# Fitting a nanobody to a bacterial PIN domain nuclease

Target, a PIN domain nuclease from bacteria: MGEVRYLLDTHTFLWWAFDSPELSKRARSLIADRGNQIFVSSASGWEICTKFRLGRLPDARLLVQDLAGWIQKAGLSELKIGLEHAQRAGLFEQPHRDPFDRMIAAQSLVEGMPVIGKDEALAAFGVRLVW
Starting binder, a nanobody of 124 residues: QVQLQESGGGLVQAGGSLRLSCAASGRTSRIALMGWFRQAPGKEREFVAAVKRSDGTTYYADSVKGRFTISRDNAKNTVFLQMNSLKPEDTAVYYCAGSPLVLVPGSEELYQYWGKGTQVTVSS

Predicted complex (target, then binder):
């Protein structure tokens, strides 16, 4: 049995958590499959809390109050940022300036995890996207 | 901003059936998950069932699987709980609940909108 690890980009995690119609059928199936290990980056935690503070996620109060707890209860895994991730993110030659996307791409490449997401900007870093 | 109103509770004989309804009004577009909890006297409120509005995916507590069926009517912003093979242990106040989040359907803390409850009494 080939168990596959997937890294969610931030939008995919939010679309899944809020049951958004933006979430693709394939992404929904991969996250629901109990044979897959689904990771959420600490960088996504930073991005989510930032968006909440700025008023862009009004329904996320419960999520933000205990993001680690909700990730754990949902059967997801946190992917912590290590120095190797940070070094890779900082050294990408591409001019893309979103630090959250750079970190998710770096973690994907360092850990060998495909990203569940539709943002083609991540593919420019060499990330394998699934959507 | 969201109001939930339960109906359909009552007294029923063991082995019987009852159908609960919950109508949502107000900002219902913010509700992604609707469900039912129940609280028996002297016990903590417990999860019964939930359904996602988007695709109708259902979740059930182990104690009611096979006996209860949750369903939805999105056009009327209503969910239903069909309760069959009722037991005295099912006696409780049943609460309708709603959440903008779907990530842990069985967790009471997830639900931000609550009805006032409807009594279900199952006599032996």

Residues are numbered sequentially along each chain as shown, so the nanobody numbers follow no antibody scheme. PIN domains are typically nucleases that cut RNA. Every structure and every binding effect described here is computed; none has been measured at the bench.

Let's look at the site first. The target offers a greasy, aromatic surface: W16, A17 and F18 on one side, L62 and L63 close by, and W70 with A74 further along. Charges sit around it: D19 and D59 are negative, R28 and K73 positive.

The starting nanobody covers this mostly with CDR3. Its L101 lies against A17 and F18, L103 reaches W16, A17, W70 and A74, and V104 covers W70, K73 and A74. V102 pairs backbone to backbone with A17. At the edges, binder R30 forms a salt bridge with D59, K52 with D19, and E109 with K73. This design is our first reference, and each trial is compared with the reference of the moment.

1. Trial 1 is L101F/S107N, two mutations in CDR3. The pair is expected to hurt badly, so the reference stays. L101 sits on A17 and F18; F101 keeps F18, loses A17, and picks up A60 and L63. N107 still rests on W70, as S107 did. Perhaps the larger aromatic ring fits less well where leucine sat, but the two mutations are not separated here.

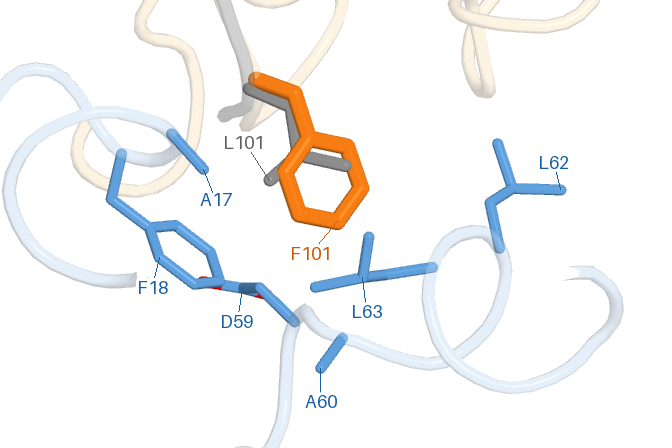
Close-up of L101F with target residues A17, F18, D59, A60, L62 and L63; the old side chain is gray, the new one orange and the target blue. In every panel, a dashed line is a polar contact in that particular model; the description keeps to bonds found in a majority of the models.

2. Trial 2 joins R30N in CDR1 to V104F in CDR3. The calculation strongly disfavors it, and the reference is unchanged. Before, R30 held D59 through a salt bridge, and V104 covered W70, K73 and A74. Afterwards the model finds no dependable placement for either new residue, so there are no new contacts to read. One plausible cost is charge: asparagine is neutral and cannot replace arginine's salt bridge.

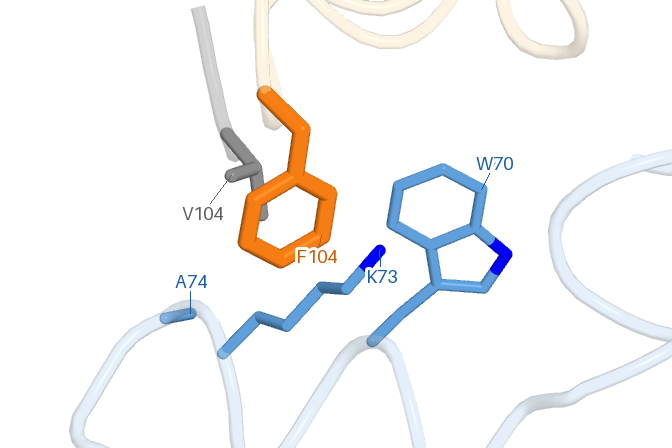
Close-up of V104F with target residues W70, K73 and A74.

3. Trial 3 is P100G/L101M, neighbors in CDR3. It comes out roughly neutral, and the reference is kept. P100 had been packed against F18 and D59, while G100 only grazes A17 and F18. M101 holds on to F18 and gains L62, but gives up A17. Methionine is also greasy, which may be why this surface tolerates it, with small losses and gains about cancelling.

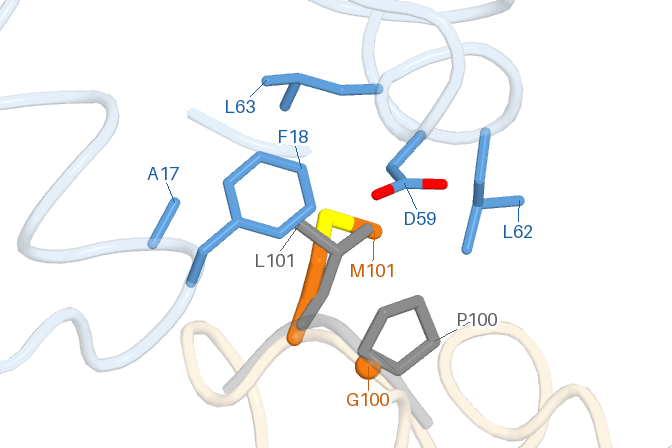
Close-up of P100G and L101M with target residues A17, F18, D59, L62 and L63.

4. Trial 4 is a single mutation late in CDR3, Q112R. It makes next to no predicted difference, so the reference carries on without it. Q112 has only slight contact with D59 and L62, whereas R112 forms a salt bridge with D59. On paper that is a gain, yet it earns nothing. Possibly D59 is already well served by the binder's R30; the contacts alone don't settle it.

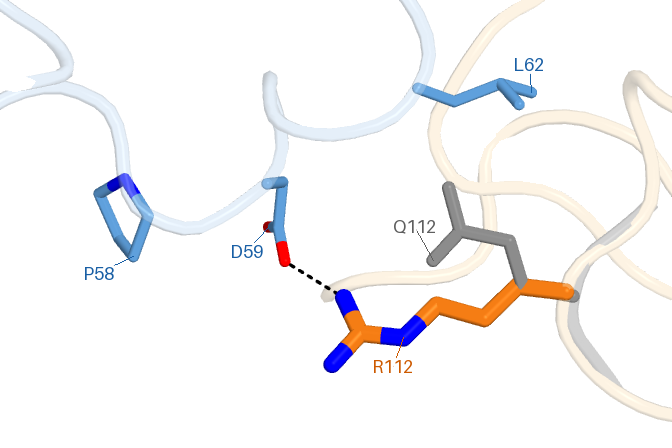
Close-up of Q112R with target residues P58, D59 and L62.

5. Trial 5 is A32L, alone in CDR1. This one is expected to hurt badly, and A32 remains in the reference. The alanine makes only light contact with F18 and D19. L32 does settle onto F18, but elsewhere P100 loses its packing on D59. The likely problem is size: a bulkier side chain may disturb its surroundings by more than its new contact returns.

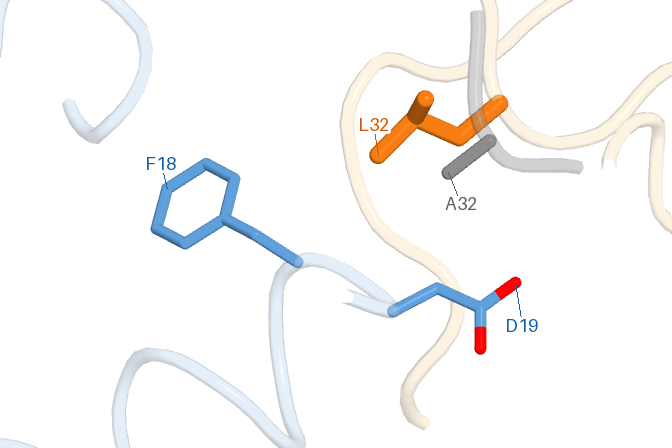
Close-up of A32L with target residues F18 and D19.

6. Trial 6 pairs S54E in CDR2 with E109A in CDR3. The calculation disfavors the pair heavily, and neither mutation is carried forward. In the reference, S54 hydrogen-bonds to D19, and E109 packs on W70 while bridging to K73. The model gives no trustworthy position for E54 or A109. Charge offers a reasonable guess: E54 would bring a negative group towards negative D19, and A109 has none to offer K73.

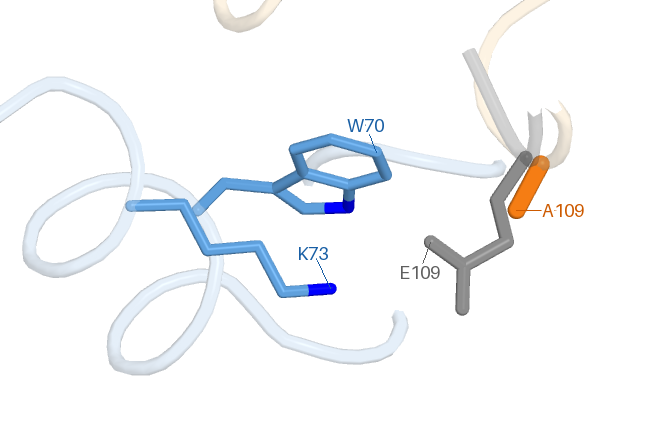
Close-up of E109A, laid onto the earlier design's pose, with target residues W70 and K73.

7. Trial 7 is R30S/V102G, in CDR1 and CDR3. Together they are expected to hurt, so the reference holds. S30 merely brushes D59, where R30 had packed and formed a salt bridge. G102 keeps the backbone pairing with A17 but loses the packing on D19. Around them, R27 picks up a salt bridge with D59 and the backbone of S54 bonds to D19, while K52 drops its bridge to D19 and moves away from like-charged R28. Overall, the smaller side chains probably leave too little contact.

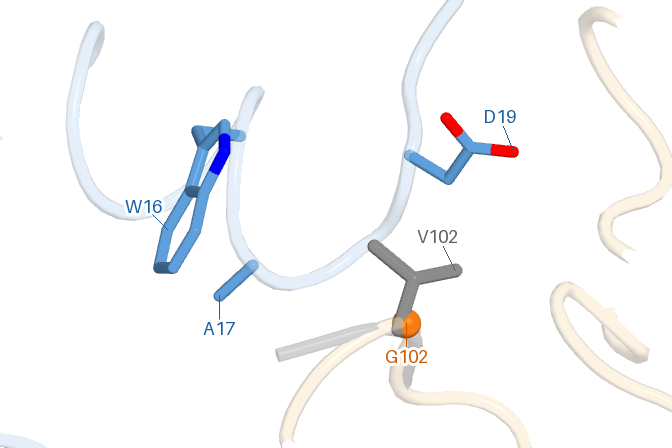
Close-up of V102G with target residues W16, A17 and D19.

8. Trial 8 is L103K, by itself in CDR3. It is predicted to be far worse than the reference, which keeps its leucine. L103 is buried among W16, A17, W70 and A74, all of them nonpolar or aromatic. With lysine there, no reliable pose emerges. The inference is simple: a charged side chain is poorly suited to a greasy patch that offers it no opposite charge.

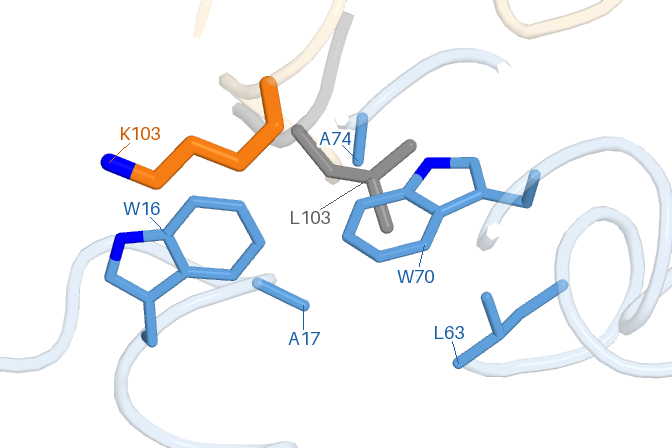
Close-up of L103K with target residues W16, A17, L63, W70 and A74.

9. Trial 9 brings together A32T in CDR1 and L110Y in CDR3. The outcome is strongly disfavored by the calculation, and both original residues stay. A32 lightly touches F18 and D19, and L110 lies on W70. Neither T32 nor Y110 can be placed with any confidence. Tyrosine is larger than leucine and carries a polar hydroxyl, which may not suit the space beside W70, but the pair can't tell us which mutation matters.

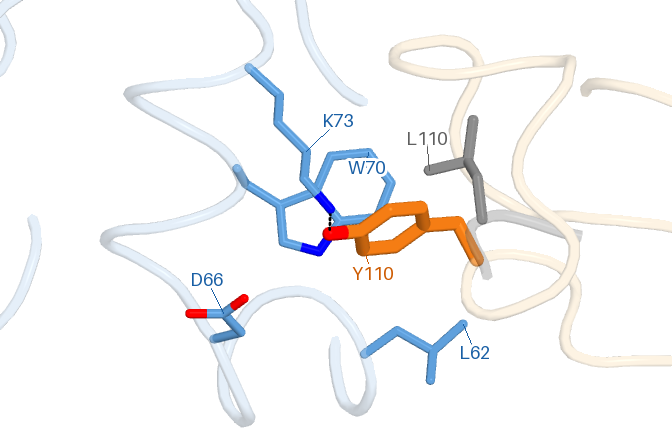
Close-up of L110Y with target residues L62, D66, W70 and K73.

10. Trial 10 is P100E/L101W, again side by side in CDR3. The model expects serious harm, and the reference is untouched. W101 actually gathers more neighbors than L101 had, adding A60, L62 and L63 to A17 and F18. E100, however, gives up the proline's packing on F18 and D59 and sits near D59 with the same negative charge. That repulsion is a plausible part of the cost, though the bulk of tryptophan may matter too.

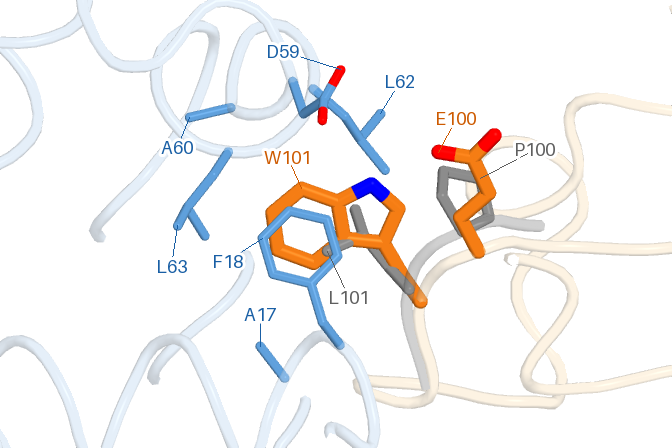
Close-up of P100E and L101W with target residues A17, F18, D59, A60, L62 and L63.

11. Trial 11 is S107D, a lone CDR3 mutation. It is expected to help, and D107 enters the reference. S107 simply packed on W70. D107 keeps that packing and adds a salt bridge with K73. Opposite charges attract, so the added bridge is the natural explanation, and here no second mutation clouds the view.

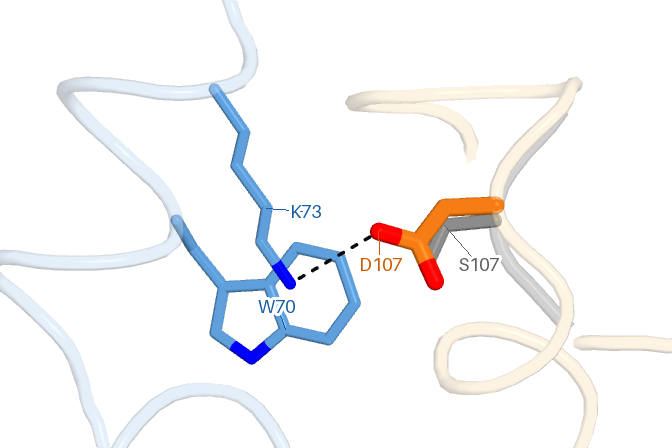
Close-up of S107D with target residues W70 and K73.

12. Trial 12 is A32V/L103Q, tested on the reference that now holds D107. It is expected to do great damage, so neither is kept. L103 currently packs on W16, A17, L63 and A74, and A32 still has only faint contact with F18 and D19. The model has no firm position for V32 or Q103. Glutamine carries no charge but is polar, and may be a poor match for so nonpolar a pocket.

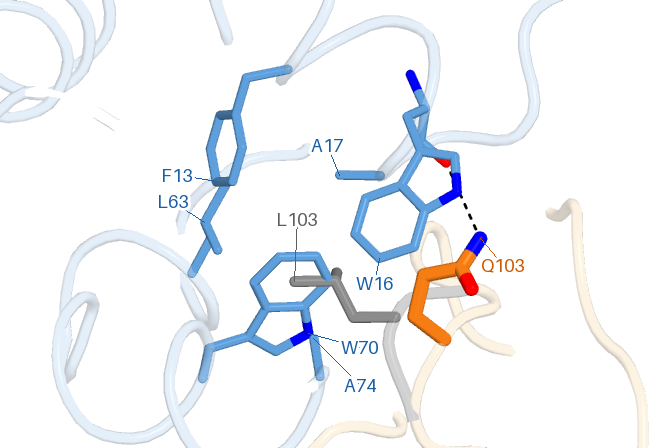
Close-up of L103Q with target residues F13, W16, A17, L63, W70 and A74.

13. Trial 13 combines L101M and V104Q in CDR3. The pair is disfavored, and the reference stands. M101 packs on F18 and L62, letting go of A17, just as it did in trial 3, where it came out neutral beside P100G. Q104 now has only marginal contact with W70 and K73, where V104 had packed on both and on A74. That points towards the polar glutamine as the weaker half, without proving it.

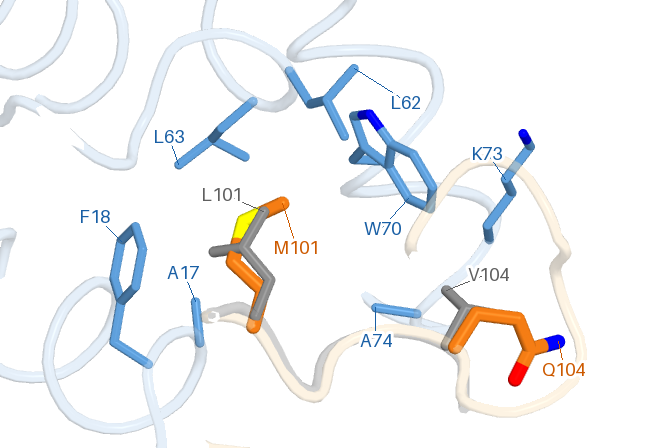
Close-up of L101M and V104Q with target residues A17, F18, L62, L63, W70, K73 and A74.

14. Trial 14 is D55W in CDR2 with P100K in CDR3. The combination is favored by the calculation, and both mutations join the reference. D55 barely met R28; W55 packs on K25 and R28. K100 keeps the proline's contact with D59, adds a salt bridge there, and gives up F18. L101 also reaches L62, while K52 loses its bridge to D19. Lysine's charge suits D59, a likely contributor, but the credit can't be divided.

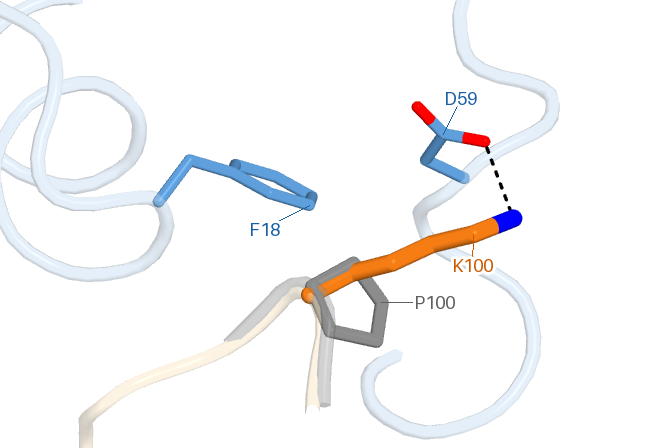
Close-up of P100K with target residues F18 and D59.

15. Trial 15 is A32N in CDR1 plus E109D in CDR3. Once more the prediction is an improvement, and both are carried forward. The side chain of N32 hydrogen-bonds to the backbone of F18 and packs on F18, where A32 had little contact. D109 stays on W70 but loses the salt bridge E109 had with K73. L101 gains L63. The new polar bond may account for some of the benefit, though the mutations were not tested apart.

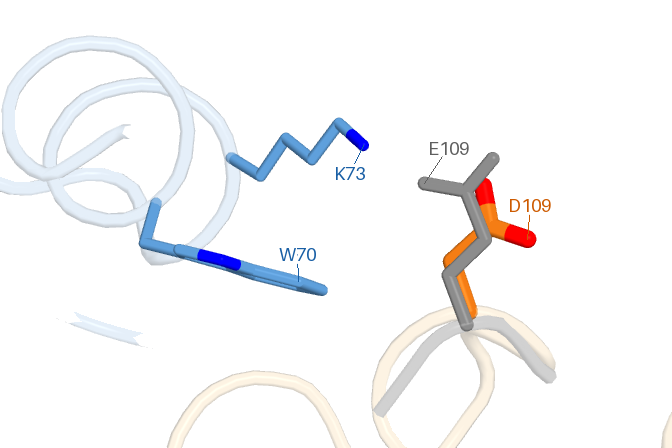
Close-up of E109D with target residues W70 and K73.

That last reference is the overall best, carrying A32N, D55W, P100K, S107D and E109D, and it is predicted to be far better than the start.

Final binder: QVQLQESGGGLVQAGGSLRLSCAASGRTSRINLMGWFRQAPGKEREFVAAVKRSWGTTYYADSVKGRFTISRDNAKNTVFLQMNSLKPEDTAVYYCAGSKLVLVPGDEDLYQYWGKGTQVTVSS

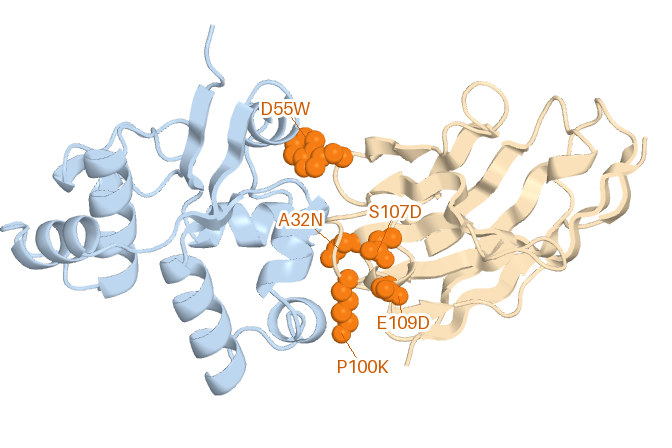
The whole final complex, with the target pale blue, the binder pale orange, and the side chains that differ from the start as orange spheres.

So what does this target want, as far as the predictions go? First, a greasy CDR3 core. Leucine at 103 is the clearest case: lysine alone failed badly, and glutamine did so in a pair. At 101, leucine now covers A17, F18, L62 and L63; methionine looks tolerable, while phenylalanine and tryptophan appeared only in pairs that fared badly. Valine at 104 and leucine at 110 are best left alone, though their replacements were never tested singly.

Second, matched charges at the rim. D59 favors positive partners, here R30 and K100, but Q112R shows that another salt bridge need not help. K73 favors a negative one, and D107 is the best-supported single gain. Avoid placing negative groups by D59 or D19.

Third, careful edges. Position 32 seems to suit asparagine, with its bond to F18's backbone, and leucine there is expected to hurt. W55 over R28 looks promising, but it arrived together with K100, so that lesson stays tentative.